The target was a PqqD family protein from Eubacteriales, or possibly one domain of it. Its binding site spanned several strands, their neighbouring loops and a helical surface. The binder was a nanobody, numbered here sequentially along its chain rather than by an antibody scheme. All structures and binding changes were predicted by computation, not observed.

Target sequence: MKIKDGFIYRQVAGQHVVIPVGENIADFNGIVNLNETAAFMWLKLQEGSSQEQLVAALQNEFDVDAQQALQDVAAFVQDLRELKAIADE

Starting nanobody: QVQLVESGGGLVQPGGSLRLSCVDSRSISRITLMNWYRQAPGKERELVAALNSGGDTEYADSVKGRFTISRDNAKNTVYLQMRDLKPEDTAVYYCNLIEEGRISFSPWGQGTQVTVSS

Modelled complex:
């Protein structure tokens, strides 16, 4: 899994924001804010990651158990698919 | 349906002042980031000012010392005080109020037009 091109990540007053640009505006035209765990997962997916790698990385960085990490990853991936932010195939 | 309402725009001469307001009538328990962006014709939308819930601010270099973002703690109202306005400040100004959460979506609204011309 990897984030598509056409999303700008930046920090604004210490907050993590993502802004769709170019053709991705057709799916959502606005600002997306991510909390700390979501921003961590976003940056990992910019490089590319499996769901299993993302779960392991989340547990390594945050104080979460395996079941909570799996649920958080699954929910975040679903949010990104709704935004059409993941490059499938 | 509850919406953000930007207001306070208008026509002003160079060197003038305006105060923009952003009001959200929704019952929102937590706002983590308050922003003003602007977009001039033929240009990309750019950050103007931001204020987080901790009171930290960020300003675009082009507006530092002239614009001030603030919040009325009794209301979910965000202000952009603009002083020493220049023709380059001519744009539609958009506000966003971002709620705390894993992921939060804040669509662009209609905005308020600011026009600075002699």
């Amino acid at each position: 899994m990897k984030i598509k091109d056409g999303f700008i990540y930046r920090q604004v007053a210490g907050q993590h924001v993502v802004i769709p640009v170019g053709e991705n505006i057709a799916d959502f035209n606005g600002i997306v804010n991510l909390n700390e765990t979501a921003a961590f997962m976003w940056l990992k997916l910019q490089e590319g990651s499996s769901q299993e790698q993302l779960v392991a990385a989340l547990q390594n960085e945050f104080d979460v158990d395996a079941q909570q990490a799996l649920q958080d990853v699954a929910a975040f991936v679903q949010d990104l698919r709704e935004l059409k932010a993941i490059a499938d195939e | 349906q509850v919406q953000l309402v930007e207001s306070g725009g208008g026509l002003v001469q160079p060197g003038g002042s305006l105060r923009l307001s952003c009001v959200d009538s929704r019952s929102i328990s937590r706002i983590t980031l308050m922003n003003w962006y602007r977009q001039a014709p033929g240009k990309e939308r750019e950050l103007v000012a931001a204020l987080n819930s901790g009171g930290d601010t960020e300003y675009a270099d082009s507006v530092k010392g002239r614009f001030t973002i603030s919040r009325d703690n009794a209301k979910n109202t965000v202000y952009l005080q603009m002083r020493d306005l220049k023709p380059e400040d001519t744009a539609v100004y958009y506000c966003n109020l971002i709620e705390e959460g894993r992921i939060s979506f804040s669509p662009w609204g209609q905005g308020t037009q600011v026009t600075v011309s002699s």

At the start, the binder's CDR3 loop ran alongside the target's Asn29 to Asn35, pairing backbone to backbone. CDR1 and CDR2 met the target's Arg10 to Gln15, and framework residues covered its Val12, Ile19 and Ile31. Each trial edited the best design so far, called the reference.

In the first trial, P107S seemed to leave predicted affinity about where it was. The binder's Pro107, in CDR3, had rested against the target's Phe28, whereas serine only grazed Phe28, Asn29 and Gly30. That contact apparently mattered little, and the reference stayed unchanged.

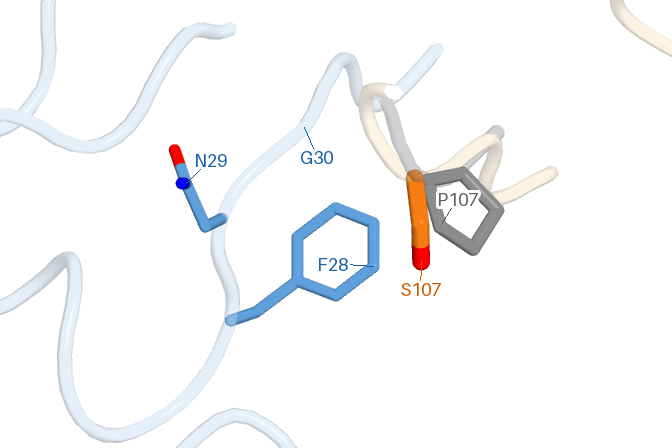
P107S beside the target's Phe28, Asn29 and Gly30, with the old side chain gray, the new one orange and target residues blue. Throughout, dashed lines are the polar contacts of just the one model drawn; only those that persist from model to model count as bonds in the text.

The binder was next altered by L33S, in CDR1, and its predicted grip loosened. Leucine had packed against the target's Val12 and Gln15, while the serine variant could not be placed reliably. A short hydroxyl side chain probably covered that patch poorly. Leucine was retained.

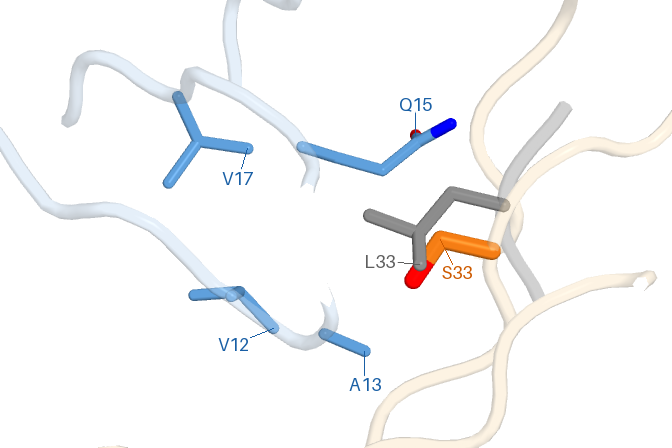
L33S near the target's Val12, Ala13, Gln15 and Val17.

The CDR3 variant N96W, I103E and P107M was predicted to perform far worse than the reference and was discarded. The original residues had touched the target's Ile31 (from Asn96), Val32, Leu34 and Asp79 (from Ile103), and Phe28 (from Pro107). No dependable pose emerged. Glutamate would plausibly be unwelcome between hydrophobic residues and another acid, though the other edits may have contributed.

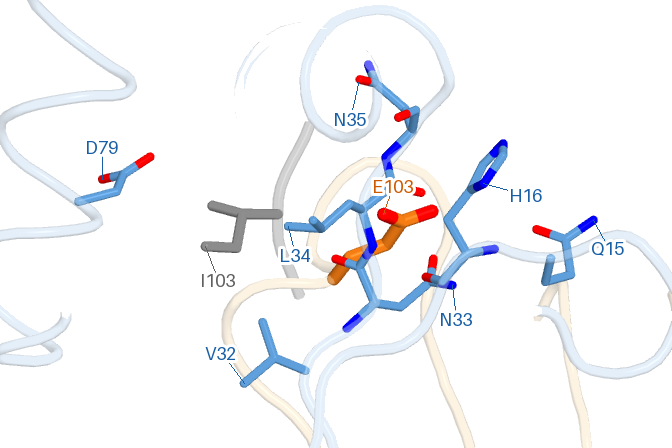
I103E, overlaid on the earlier design's pose, near the target's Val32, Leu34 and Asp79.

Together, L33E, I98Y and G101D appeared to leave computed affinity much the same. The glutamate gave up the target's Val12 but kept Gln15 and hydrogen-bonded to its Asn33. In CDR3, tyrosine covered the target's Ile31 and Asn33 as isoleucine had, and position 101 still only brushed its Asn35. Gains and losses may have cancelled, and nothing was carried forward.

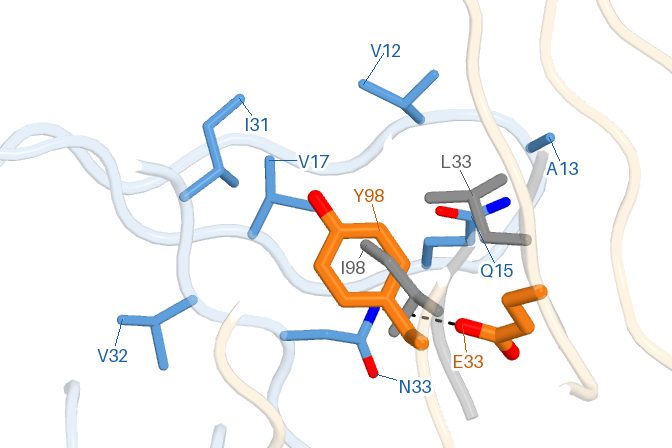
I98Y and L33E near the target's Val12, Gln15, Ile31 and Asn33.

With L33I, S104R and S106D, the modelled grip became much looser. The two CDR3 serines had made backbone hydrogen bonds to the target's Asn33 and Ile31. Charged replacements may have disturbed that pairing, or isoleucine may have fitted Val12 and Gln15 badly, but without a trustworthy pose the cause remained open. The reference stood.

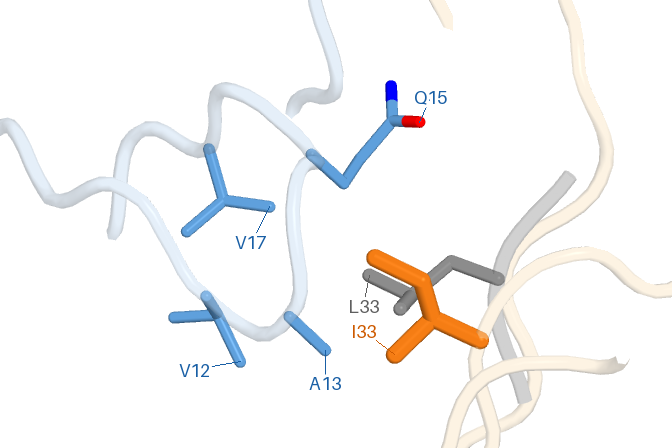
L33I near the target's Val12, Ala13, Gln15 and Val17.

The N52V, G101A and S104D variant fell below the reference in predicted binding and was dropped. The binder's Asn52, in CDR2, had hydrogen-bonded to the backbone of the target's Ala13, which valine could only lean on. Ala101 remained peripheral, and Asp104 kept the backbone bond to the target's Asn33. Losing the Ala13 bond was one possible cause.

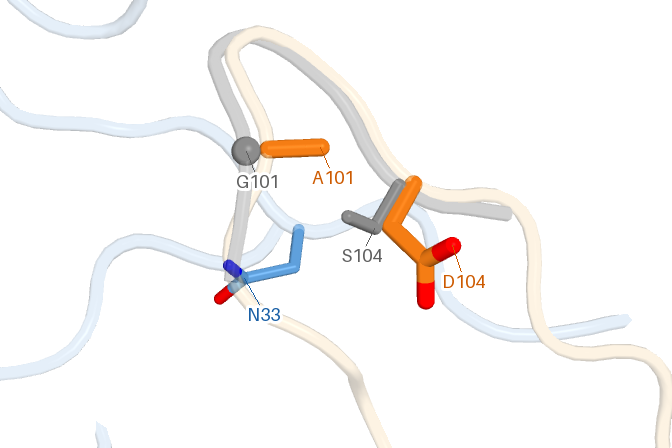
S104D and G101A near the target's Asn33.

I98T, on its own, raised predicted affinity and became the reference. Isoleucine had packed on the target's Ile31 and Asn33, while threonine held only Asn33, and the binder's Thr32 lost its hydrogen bond to the target's Gln15. Contacts alone did not explain the gain, though a smaller, more polar residue may have sat more comfortably beside asparagine.

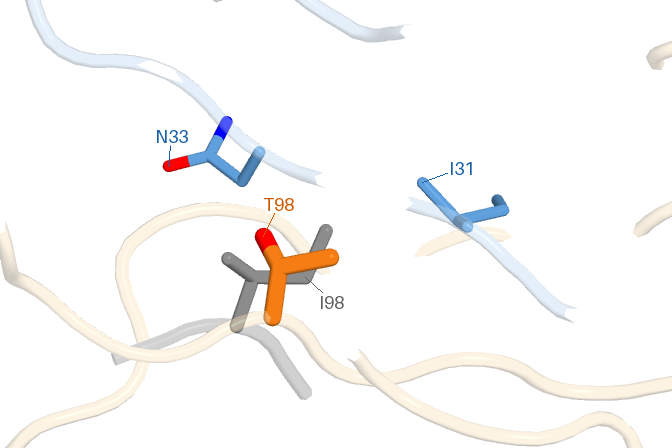
I98T beside the target's Ile31 and Asn33.

T98S and R102S then weakened the binder's computed hold and were not kept. Ser98 still touched the target's Asn33. In CDR3, Ser102 preserved the backbone bond to the target's Asn35 but lost arginine's packing on Asn35, Ala75 and Phe76 and its salt bridge to Asp79. Leaving that helical surface uncovered seemed the likelier cost.

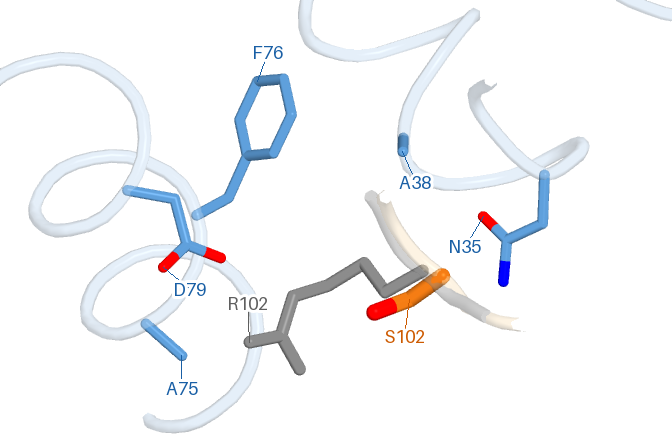
R102S near the target's Asn35, Ala75, Phe76 and Asp79.

The I103V and S104T variant outperformed the reference in the predictions and replaced it. Valine kept the target's Leu34 and Asp79 and exchanged Val32 for Phe76, while threonine maintained the backbone bond to its Asn33. The binder's Glu99 gained a hydrogen bond there too, and its Phe105 reached the target's Asn29 and Gly30. Both new residues are beta-branched and suit an extended strand, but their contributions were not separated.

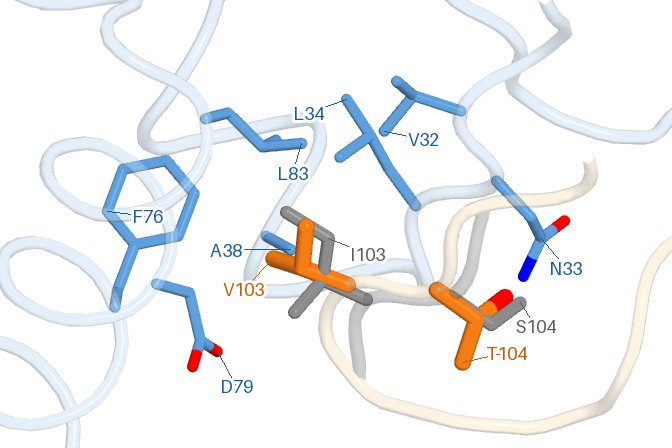
I103V and S104T near the target's Val32, Asn33, Leu34, Phe76 and Asp79.

L33S, V103I and F105Y together left predicted affinity far lower. Ser33 lost the target's Val12 and scarcely reached Gln15, and Ile103 traded Phe76 back for Val32. Phe105 had lain along the target's Phe28 to Ile31, whereas tyrosine touched Phe28 and Val32. L33S had already been costly alone, so tyrosine could not be judged separately. All three were set aside.

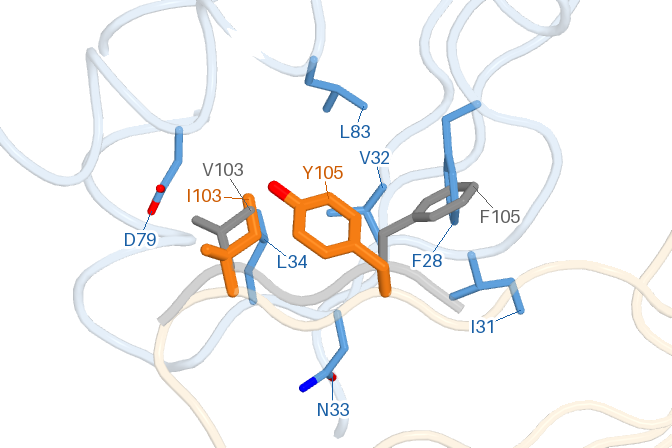
V103I and F105Y near the target's Phe28, Ile31, Val32, Leu34 and Asp79.

The binder was altered by A50F in CDR2, with N96S and T98W, and its predicted grip loosened greatly. Phe50 reached the target's Gln15, and Trp98 added a bond to its Ile31 backbone, but Ser96 largely withdrew from Ile31. The binder's Leu33 lost both its partners, and its Tyr37 left the target's Ile19. The two large rings may have crowded out existing packing. The reference was unchanged.

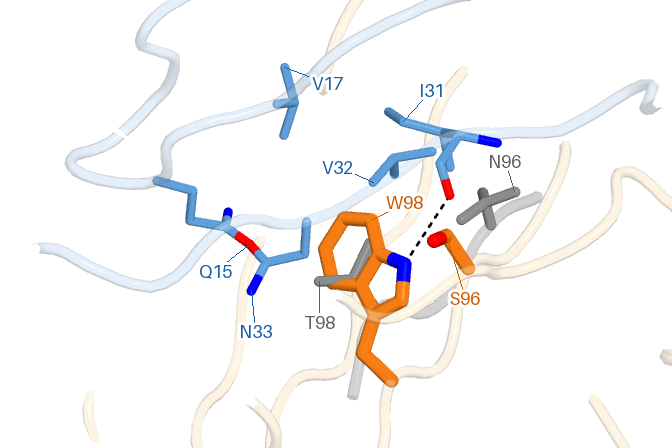
T98W and N96S near the target's Gln15, Val17, Ile31 and Asn33.

The CDR1 variant T32H was predicted to bind less well than the reference, so threonine stayed. Threonine had only skimmed the target's Gln15 and Asn33, whereas histidine both packed on and hydrogen-bonded to Gln15. The contacts did not account for the loss, a reminder that an extra hydrogen bond need not help.

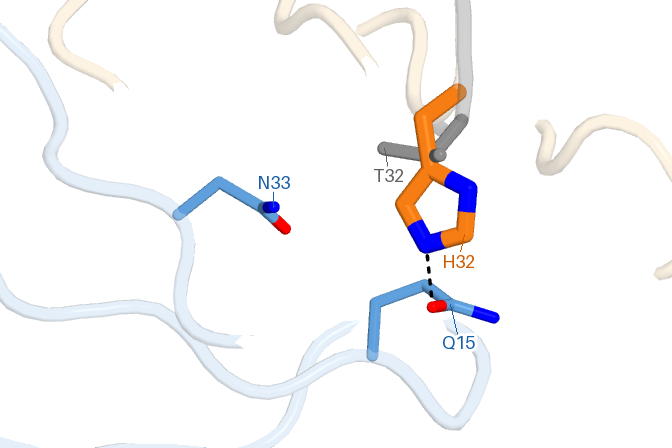
T32H beside the target's Gln15 and Asn33.

V103G, F105W and S106H lowered computed affinity sharply and were rejected. Glycine gave up valine's packing on the target's Leu34, Phe76 and Asp79, and tryptophan kept Phe28 to Gly30 but lost Ile31. His106 retained its backbone bond to the target's Ile31, while the binder's Arg102 lost the one to Asn35. An emptied, more flexible position 103 could have unsettled the strand, although no edit was isolated.

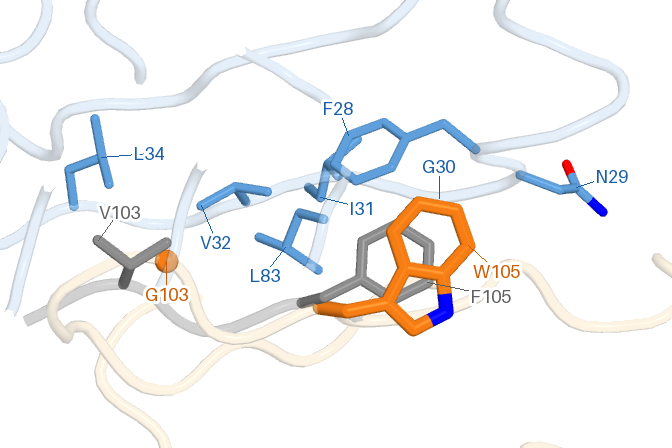
F105W and V103G near the target's Phe28, Ile31, Val32, Leu34 and Leu83.

With I31M, T98G and R102L, the modelled grip tightened, and this design became the reference. The binder's position 31, in CDR1, made no lasting contact before or after, and Gly98 shed most of threonine's contact. Leu102 gave up the salt bridge to the target's Asp79 but kept the backbone bond to Asn35 and nestled among Thr37, Ala38, Asp72, Ala75 and Phe76. The binder's Ser106 also gained a bond to the target's Asn33. Filling the largely nonpolar helical pocket was an attractive explanation, though leucine was never tested alone.

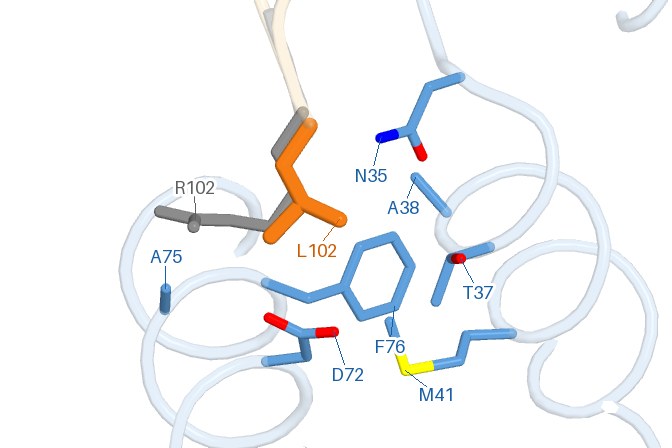
R102L among the target's Asn35, Thr37, Ala38, Asp72, Ala75 and Phe76.

The T32L variant did worse than the reference in predicted binding and was not adopted. Both side chains merely grazed the target's Gln15. Farther away, the binder's Phe105 gained contacts and its Pro107 left the target's Phe28, but these shifts offered no clear explanation.

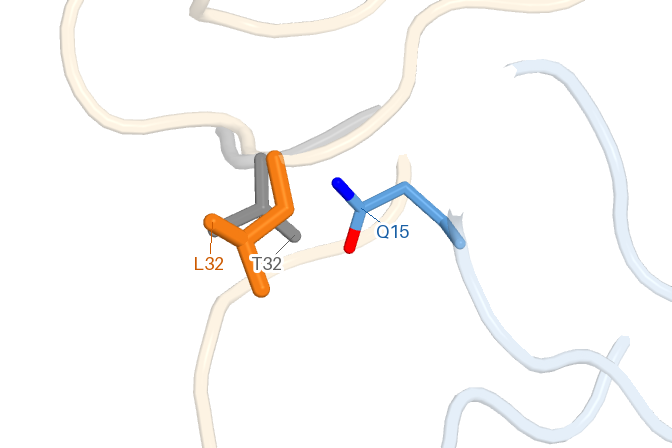
T32L beside the target's Gln15.

F105I appeared to reduce predicted affinity, and phenylalanine was kept. The ring had packed on the target's Phe28, Val32 and Leu83. Isoleucine lost Val32, and the binder's Pro107 slipped off Phe28. This hydrophobic patch probably favored the broader aromatic side chain.

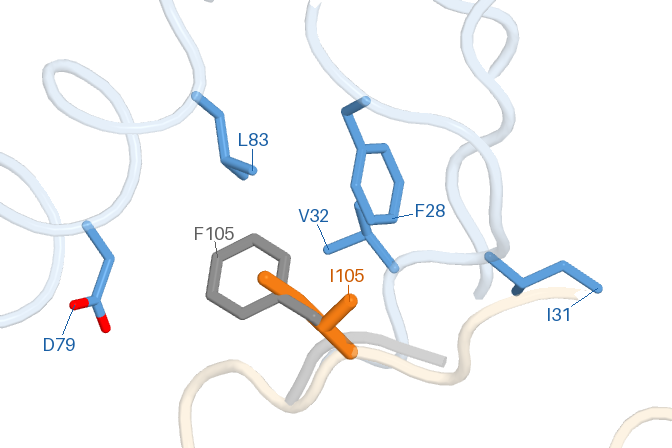
F105I near the target's Phe28, Val32 and Leu83.

The binder was altered by L102F and T104W, and its computed grip loosened greatly. Phe102 kept leucine's contacts and added the target's Met41, while Trp104 preserved the backbone pairing with its Asn33 and added another hydrogen bond. Either ring might have been too bulky, but the contacts did not show why the design suffered. Neither edit was kept.

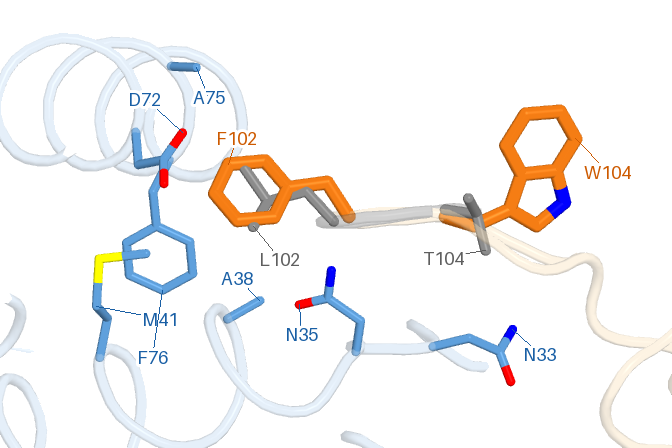
L102F and T104W near the target's Asn33, Asn35, Ala38, Met41 and Phe76.

The best design overall carried I31M, I98G, R102L, I103V and S104T. It was predicted to bind far better than the starting nanobody, with a confidently modelled interface.

Final nanobody: QVQLVESGGGLVQPGGSLRLSCVDSRSISRMTLMNWYRQAPGKERELVAALNSGGDTEYADSVKGRFTISRDNAKNTVYLQMRDLKPEDTAVYYCNLGEEGLVTFSPWGQGTQVTVSS

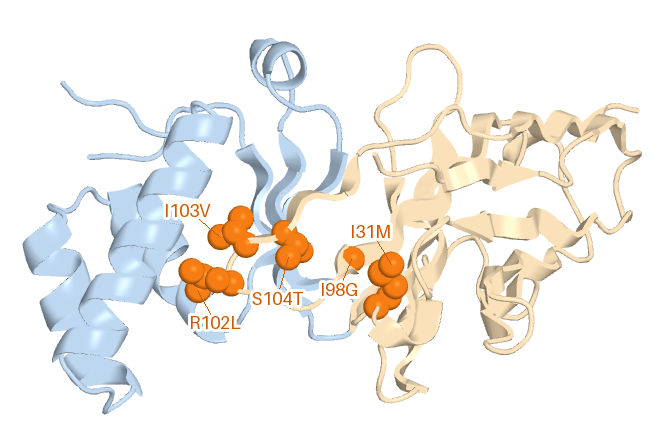
The final complex, with the target pale blue, the binder pale orange and side chains differing from the start as orange spheres.

The predictions favored a CDR3 strand paired through binder positions 102, 104, 106 and 108 with the target's Asn35, Asn33, Ile31 and Asn29. Its best side chains were leucine at 102 in the helical pocket, valine at 103 against the target's Leu34 and Phe76, threonine at 104, and phenylalanine at 105 over its Phe28, Val32 and Leu83. Small residues suited position 98. Elsewhere, the best design kept Leu33, Tyr37 and Leu47 on the target's hydrophobic strand residues, with Asn52 and Glu58 bonding to the target's Ala13 backbone and Glu58 forming a salt bridge to its Arg10.

The predictions disfavored serine at binder position 33, histidine or leucine at 32, and isoleucine at 105. Charges at 103, 104 or 106, glycine at 103, serine at 102 and several new aromatic rings at once also looked unfavorable, though that evidence came only from combined edits.